Mutations in a nanobody modelled against a Halomicrobium peroxiredoxin

Target, peroxiredoxin from Halomicrobium: MNKRRVGRNESIAFTLPDASVGGEECRSETLAREHERVLVVLLRSHYCPLSREIVQSLRDEYGAFASRSTAVVAVLPDTVERGAVWQRRYELPFSVLADPGESSDDDETASGSPSFGTFEPYARYLQSLPGGALFRTDGDELRLIETVGSDGRQSFPEVEALLSEIESHDRSETRQRAGPRADTYGHH

Starting binder, a nanobody (VHH): QVQLQESGGGLVQAGGSLRLSCAASGSISRIFFMGWYRQAPGKEREQVAGIYRGGPTIYADSVKGRFTISRDNDTVYLQMNSLKPEDTAVYYCAAAPPVYPHNRLRPSYWGQGTQVTVSS

Modelled complex:
Amino acid sequence: MNKRRVGRNESIAFTLPDASVGGEECRSETLAREHERVLVVLLRSHYCPLSREIVQSLRDEYGAFASRSTAVVAVLPDTVERGAVWQRRYELPFSVLADPGESSDDDETASGSPSFGTFEPYARYLQSLPGGALFRTDGDELRLIETVGSDGRQSFPEVEALLSEIESHDRSETRQRAGPRADTYGHH
Amino acid sequence: QVQLQESGGGLVQAGGSLRLSCAASGSISRIFFMGWYRQAPGKEREQVAGIYRGGPTIYADSVKGRFTISRDNDTVYLQMNSLKPEDTAVYYCAAAPPVYPHNRLRPSYWGQGTQVTVSS
Repeated sequence: MNKRRVGRNESIAFTLPDASVGGEECRSETLAREHERVLVVLLRSHYCPLSREIVQSLRDEYGAFASRSTAVVAVLPDTVERGAVWQRRYELPFSVLADPGESSDDDETASGSPSFGTFEPYARYLQSLPGGALFRTDGDELRLIETVGSDGRQSFPEVEALLSEIESHDRSETRQRAGPRADTYGHH
Repeated sequence: QVQLQESGGGLVQAGGSLRLSCAASGSISRIFFMGWYRQAPGKEREQVAGIYRGGPTIYADSVKGRFTISRDNDTVYLQMNSLKPEDTAVYYCAAAPPVYPHNRLRPSYWGQGTQVTVSS
């Protein structure tokens, strides 16, 4: 019953400005080719204390994700300029993507939250922010393993729990690296 | 703004051990990753080992179980045991800041290198 919400194996494709590098595009295909997993974290807004807390926790533990071939990507429903401020303020070692949806100036008031563009369907599915989605790579595609979010209290899961989940997938995938590419290099 | 100073290279017999040191100075609060790379003659530079802020480590498959990276304040060490002639190379210390383009590790600071020679 509880597993019906995860493991849909849906894929996502995106091309979004990466505020960590001045708005150069981050393509989902590039992430898929370079990493075995991608953790996408959807932030609520630049005013959100919980969003600030989670990026700092992910910063402090990013080495653990990176050493397990897992990219961490934060997505802010705001401009490249706002994302760049976040990147520098919190000294984040991972990308912050800008994904503003169509909005009015009133979307930043207490009466409304900023909306996403590309990631809006995931934000609505999660029902609470900050939240996230863990993807496995399959060729050039990112395929959903599970979503992560709060339960009742709007809390993001602890990083150690995320790492434990990643480690269980890493052990399962190790068995598939039986054929090294180097032995096809027969001639000088 | 970051300076890296390697030491500890030299000549050693196969099966022996060496310990490399890399002392960082300058704006060291900007360092998120420090590591060792090596380049043998006629080969491309390759990552040997690295340590992230907070402690996690990575190793090349060819050195796992033989090499150990560690950090003490602003100095990073590479303990190299059971050395083989294939480990002969110039070893470079490298450091990277926290901002990475496209989540790719890109060292921004490099030492001058220290020679390690393992005789048979």

The site examined comprised helical target residues (including Thr30 to Glu34, Arg59 to Ser67, Gln87 and Arg88), strand residues (Asp18, Glu24 to Arg27, Ser95) and loops (Ser20, Val21, His35, Glu91 to Pro93). Residues were numbered sequentially along each chain, not by an antibody scheme. All structures and binding changes were computed predictions, not measurements. Mutations always refer to the binder. The starting design, which could not be placed reliably on the target, served as the first running best.

Variant 1 combined F32W+Y52T+N103Y, one mutation in each CDR, at positions with no defined contacts yet. Its complex was predicted to be less stable than the running best. The placement stayed uncertain, so no contact explained the decline, and the mutations were dropped.

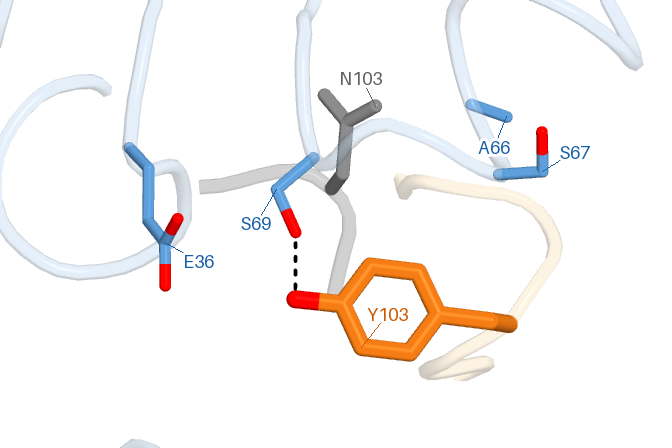
N103Y near target Glu36, Ala66, Ser67 and Ser69, with the old binder laid onto the new pose (old side chain gray, new orange, target blue). Each close-up shows one of several predicted models, with close polar atoms joined by dashes; the text follows the consensus of the predictions, so the two can differ.

Variant 2 introduced I58T in CDR2 and P98N+Y100G in CDR3, again with no known prior contacts. Predicted affinity increased greatly, and all three were kept. A defined pose emerged, with Thr58 against target Ser67, Asn98 against target Pro93 and Gly100 grazing target Val21. Removing a rigid proline and a bulky tyrosine may have let CDR3 fit the surface, although no mutation was isolated.

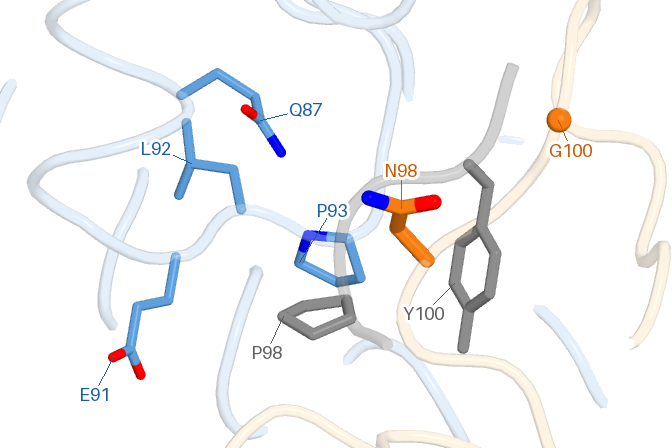
Y100G and P98N with target Gln87, Glu91, Leu92 and Pro93.

Variant 3 made N103S+L105F in CDR3. Asn103 had touched target Ala71 and hydrogen-bonded to Val72 and Ser95, while Leu105 had brushed target Asp183. The computed outcome was negative for binding, and the pair was discarded. Ser103 kept those hydrogen bonds and Phe105 met target Tyr62, but the pose moved and binder His102 left target Arg27, which may have outweighed the gains.

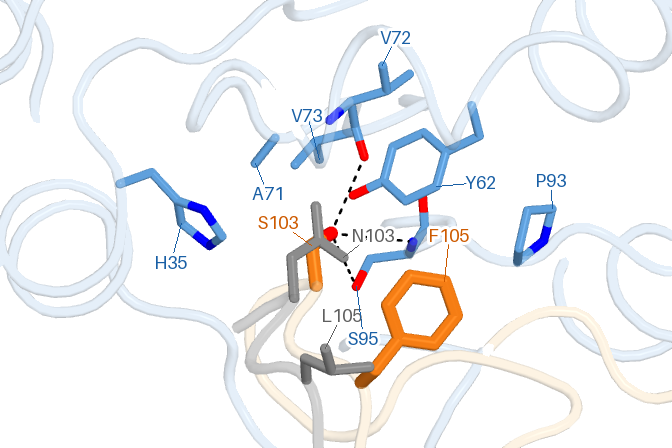
N103S and L105F with target His35, Tyr62, Ala71, Val72 and Ser95.

Variant 4, Y52W+N103K, changed Asn103 again along with CDR2 Tyr52, which had rested on target Gly63, Ala66 and Ser67. The modelled complex appeared far less stable, and the running best stood. No reliable pose remained, possibly because the larger side chains crowded closely fitting positions.

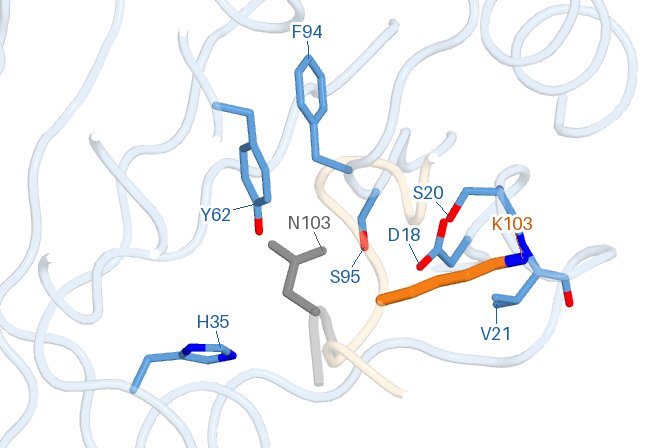
N103K on the earlier design's pose, with target Asp18, His35, Tyr62, Phe94 and Ser95.

Variant 5 was P56S+N103G+L105P. Pro56 in CDR2 had lain against target Gly63 and Ala64, and the other two residues had the contacts described for variant 3. Affinity was predicted to increase, and this became the running best. In a shifted pose, Ser56 hydrogen-bonded to the target Ala64 backbone, Gly103 skimmed target His35 and Tyr62, and Pro105 had no lasting partner. Binder Pro101 gained contacts with target Asp18, Cys26 and Ser95, suggesting that a reseated CDR3 compensated for the bonds of Asn103.

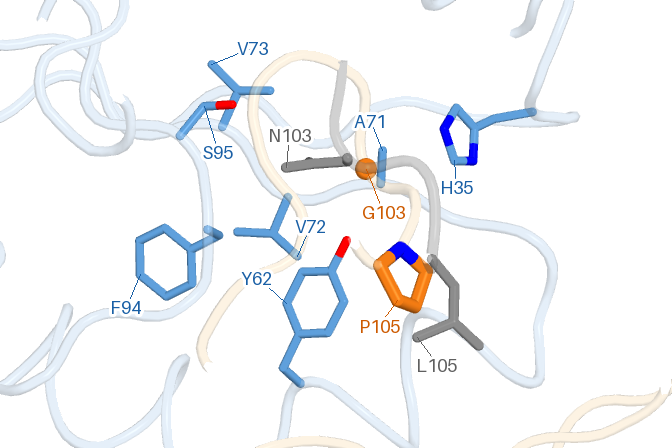
N103G and L105P with target His35, Tyr62, Val72 and Ser95.

Variant 6 carried F33A+N98G+V99P. Phe33 in CDR1 had no regular partner, Asn98 had touched target Pro93, and Val99 had contacted target Tyr62 and Phe94 while forming a backbone hydrogen bond with Pro93. The computed outcome was strongly negative, and the set was rejected. Pro99 met target Gln87, Pro93 and Phe94, but Ala33 and Gly98 engaged nothing. The binder shifted, losing the Ser56 hydrogen bond and some Pro101 packing, perhaps because CDR3 was less well supported.

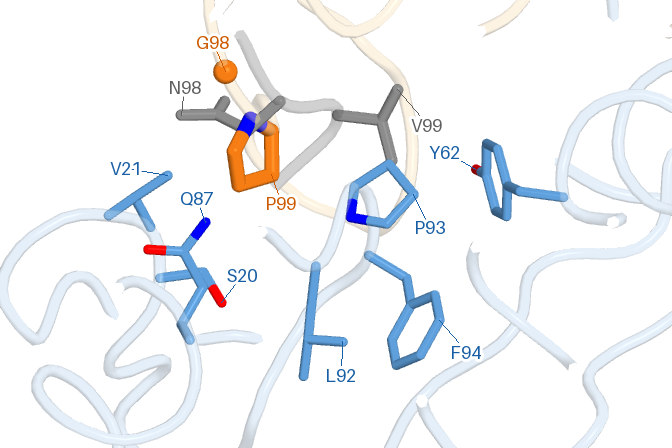
V99P and N98G with target Ser20, Tyr62, Gln87, Pro93 and Phe94.

Variant 7 was Y52I+P97L+N98D. Tyr52 now lay across target Tyr62, Gly63 and Ala66, while Pro97 (faintly) and Asn98 touched target Pro93. The complex was predicted to be much less stable and was not pursued. Its pose was undefined. Losing the flat ring, or adding negative charge near target Glu91, could have contributed.

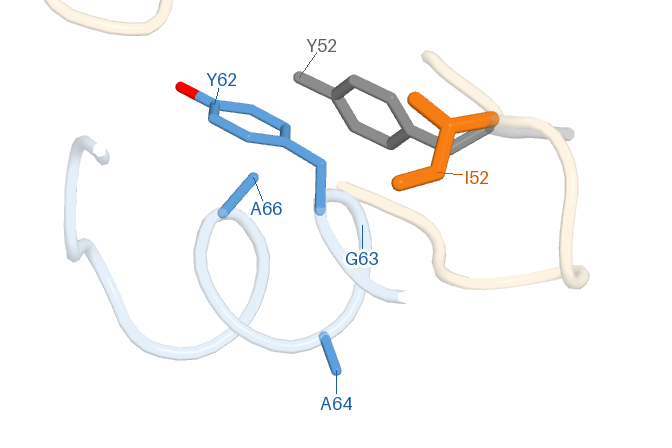
Y52I on the earlier design's pose, with target Tyr62, Gly63, Ala64 and Ala66.

Variant 8, Y52D+V99L, altered the same tyrosine and the valine beside target Tyr62, Pro93 and Phe94. Expected affinity decreased sharply, leaving the running best unchanged. The binder could no longer be placed. A short, charged aspartate probably covered the target helix poorly, though the longer leucine may also have interfered.

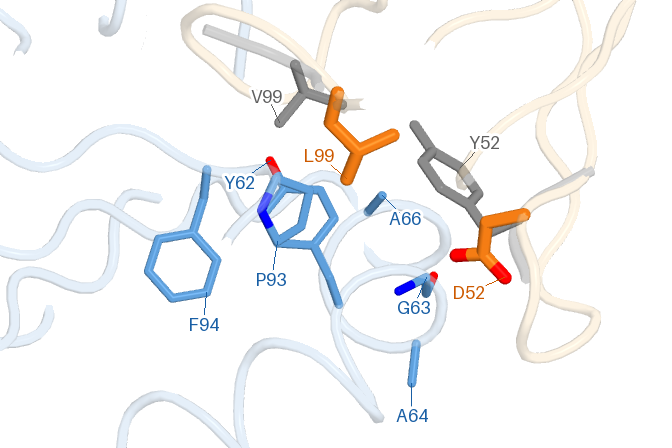
V99L and Y52D on the earlier design's pose, with target Tyr62, Gly63, Ala66, Pro93 and Phe94.

Variant 9 introduced R53Y+N98R+H102R. Arg53 in CDR2 had grazed target Glu91, and Asn98 had met target Pro93. His102 had nestled against target Cys26, Thr30 and Leu31, hydrogen-bonding to Arg27 and His35. The computed outcome was strongly negative, and nothing was retained. No dependable pose was found; a long arginine may have fitted badly where the compact histidine ring had sat.

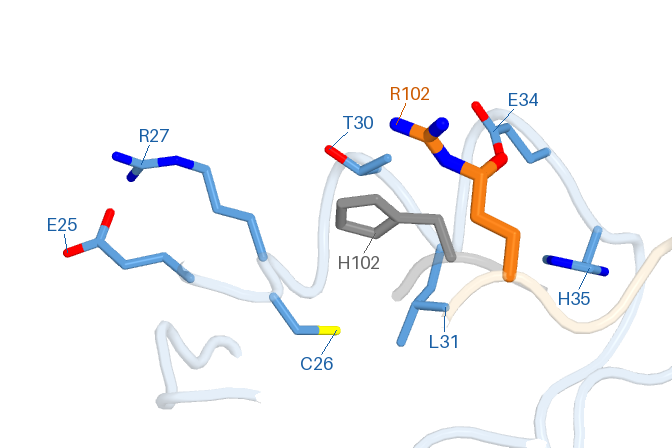
H102R with target Cys26, Arg27, Thr30, Leu31 and His35.

Variant 10, Y52F+N98S, trimmed the residues facing the target's Tyr62 helix and Pro93, respectively. Its modelled complex appeared far less stable, and it was set aside. The pose dissolved despite the retained ring, suggesting a role for the tyrosine hydroxyl or the asparagine amide that the earlier contacts did not reveal.

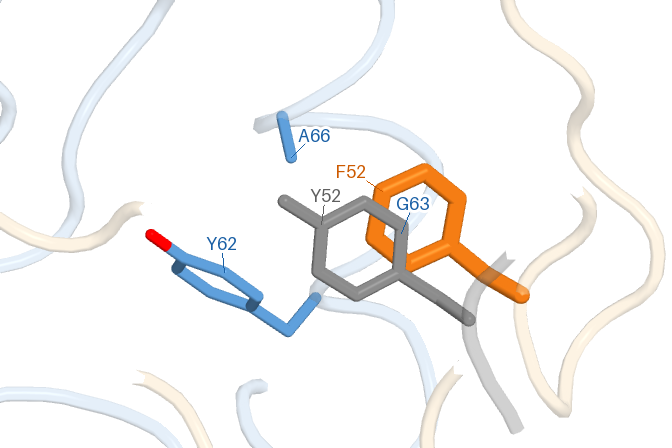
Y52F with target Tyr62, Gly63 and Ala66.

Variant 11 paired V99P+H102L, replacing the valine at target Pro93 and the histidine by target Cys26, Thr30 and Leu31. Predicted affinity fell steeply, and the pair was dropped. Leu102 kept that packing and made backbone hydrogen bonds to target Asp18 and Ser95, but lost those to Arg27 and His35. Pro99 made only glancing contacts, and binder Phe32, Tyr52 and Ser56 each lost contact with part of the target helix. The polar histidine may have helped hold the orientation.

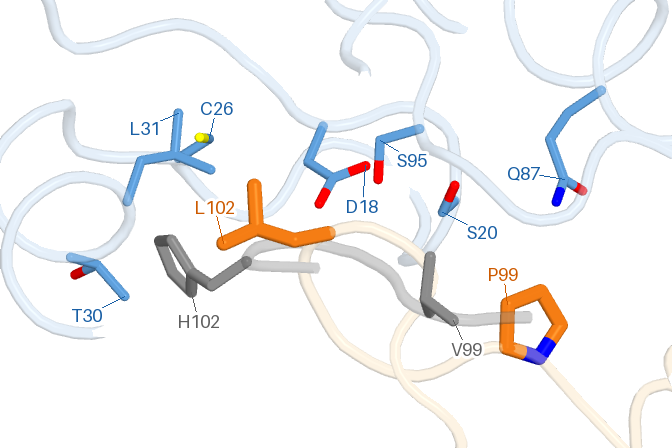
H102L and V99P with target Asp18, Ser20, Cys26, Thr30, Leu31 and Gln87.

Variant 12 was T58I+N98F+R106Y. Thr58 had touched target Ser67, Asn98 target Pro93, and CDR3 Arg106 had formed a salt bridge with target Glu24. The computed outcome was strongly negative, so the running best remained. No trustworthy pose survived, plausibly because three polar side chains were exchanged for more hydrophobic ones and the charge pair was removed.

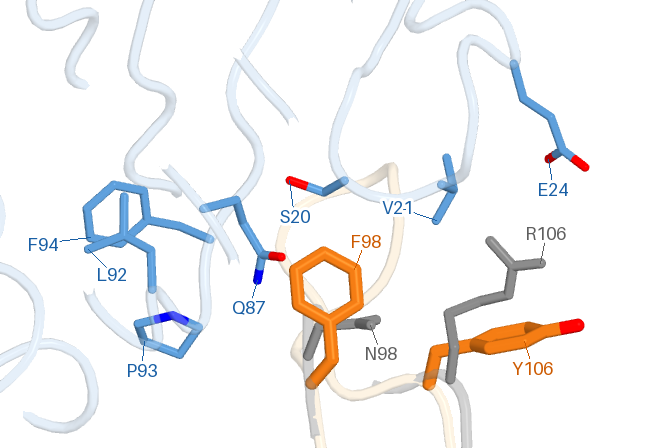
N98F and R106Y with target Val21, Glu24, Gln87 and Pro93.

Variant 13, R53I+V99P, replaced the arginine grazing target Glu91 and the valine contacting target Tyr62, Pro93 and Phe94. The complex was predicted to be more stable, and both mutations were carried forward. Ile53 leaned on target Glu91, and Pro99 on target Ser20, Gln87 and Pro93. As the pose shifted, binder Phe32 moved from target Tyr62 to Glu91 and Leu92, and Ser56 gained target Glu61 while losing its bond to Ala64. Closer packing around the Glu91 loop probably helped. Since V99P also occurred in two rejected variants, its value seemed to depend on accompanying mutations.

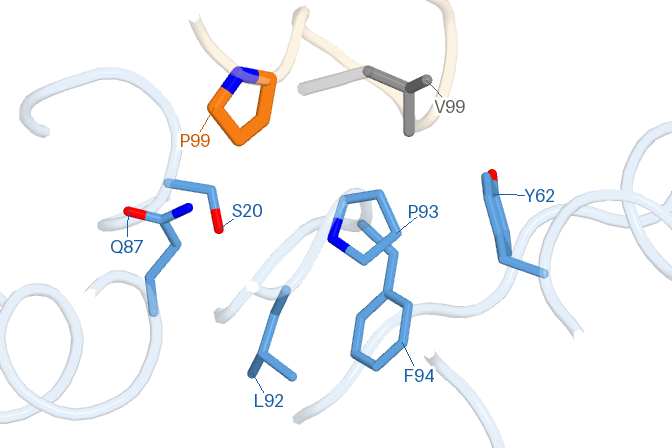
V99P with target Ser20, Tyr62, Gln87, Pro93 and Phe94.

Variant 14 made Y52S+N98G+P107S. Tyr52 still covered target Tyr62, Gly63 and Ala66, Asn98 now hydrogen-bonded to target Arg88, and CDR3 Pro107 had no consistent partner. Expected affinity decreased greatly, and the variant was discarded. Its placement was uncertain, as might follow from removing both a packing surface and a hydrogen bond.

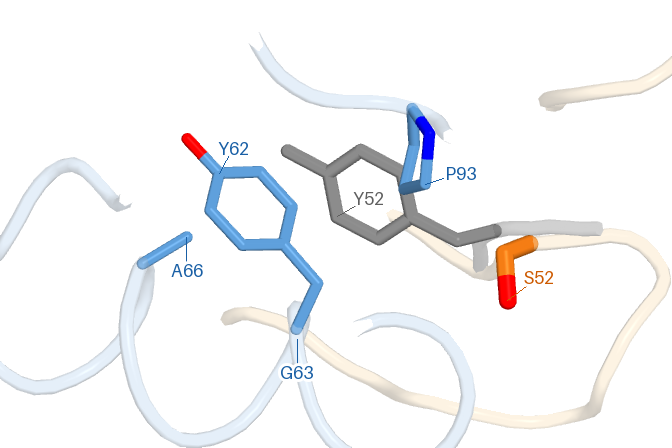
Y52S on the earlier design's pose, with target Tyr62, Gly63, Ala66 and Pro93.

Variant 15, F33A+S108I, changed CDR1 and CDR3 residues that made no persistent target contact. The computed outcome was strongly negative, and neither was kept. The contacts did not explain the loss of the pose; one or both residues may have supported the binder's own loops.

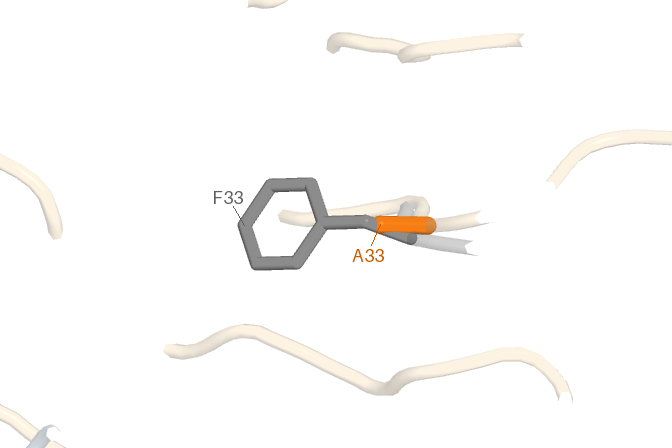
F33A, with no target residue close enough to be drawn.

Variant 16, F33A+Y52S+S108I, repeated that pair and also replaced the tyrosine on the target helix. The modelled complex appeared far less stable and was rejected. It too lacked a defined pose, and because the pair alone had that effect, it said little about Tyr52.

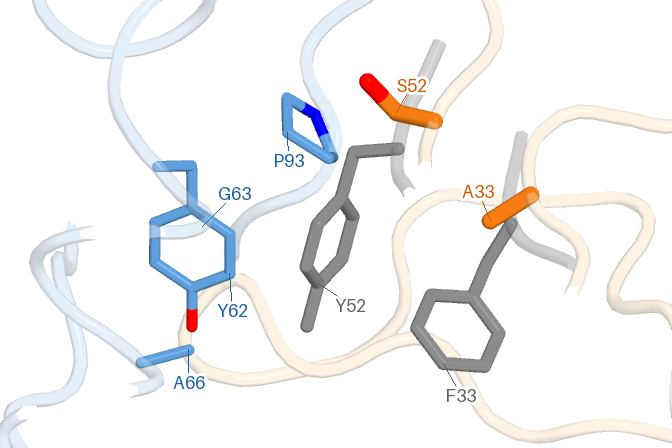
Y52S and F33A on the earlier design's pose, with target Tyr62, Gly63, Ala66 and Pro93.

Variant 17 was F32I+G54S+G103M. Phe32 had covered target Glu91, Leu92 and Pro93, CDR2 Gly54 had no steady partner, and the Gly103 backbone had hydrogen-bonded to target Tyr62. Predicted affinity dropped sharply, and the running best stood. The pose was lost, perhaps through removal of the aromatic ring or of backbone freedom at the glycines.

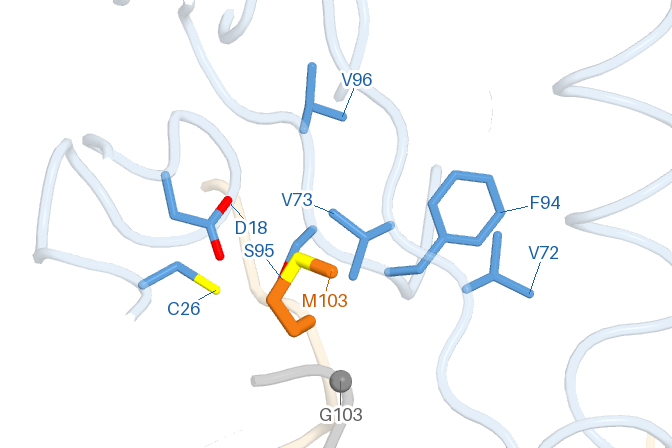
G103M on the earlier design's pose, with target Asp18, Cys26, Val72, Phe94 and Ser95.

The best design overall was variant 13, carrying R53I+P56S+I58T+P98N+V99P+Y100G+N103G+L105P, with a confidently modelled interface and far better predicted binding than the start.

Final sequence: QVQLQESGGGLVQAGGSLRLSCAASGSISRIFFMGWYRQAPGKEREQVAGIYIGGSTTYADSVKGRFTISRDNDTVYLQMNSLKPEDTAVYYCAAAPNPGPHGRPRPSYWGQGTQVTVSS

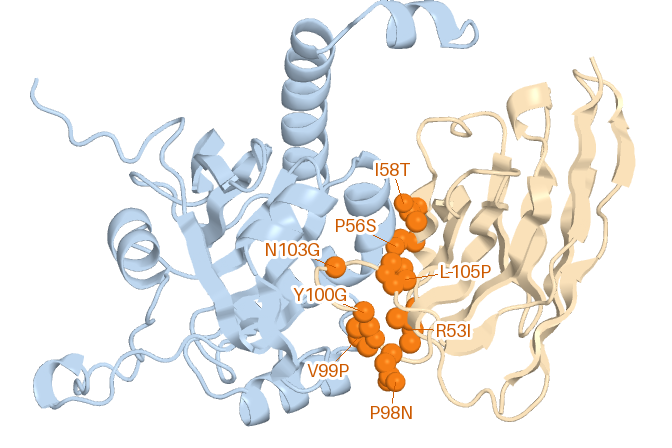
The final complex, with the target pale blue, the binder pale orange and side chains differing from the start as orange spheres.

The predictions favored a binder that covered three neighboring patches, although every variant combined mutations and single-position preferences remained inferences. Along the target helix from Glu61 to Ser67, they favored Tyr52 for packing and small hydroxyl side chains at binder positions 56 and 58 for hydrogen bonds to the backbone. Around target Gln87 to Pro93, they favored nonpolar cover from binder Phe32, Ile53 and Pro99, flanked by an Asn98 hydrogen bond to target Arg88 and an Arg30 salt bridge to target Glu91. Between target Glu24 and His35, they favored the polar ring of binder His102 and the positive charge of Arg106, with glycines at nearby binder positions 100 and 103.

The predictions argued against replacing binder Tyr52, Asn98 or His102, against bulky side chains at 103, and against treating a residue such as Phe33 as expendable merely because it did not touch the target.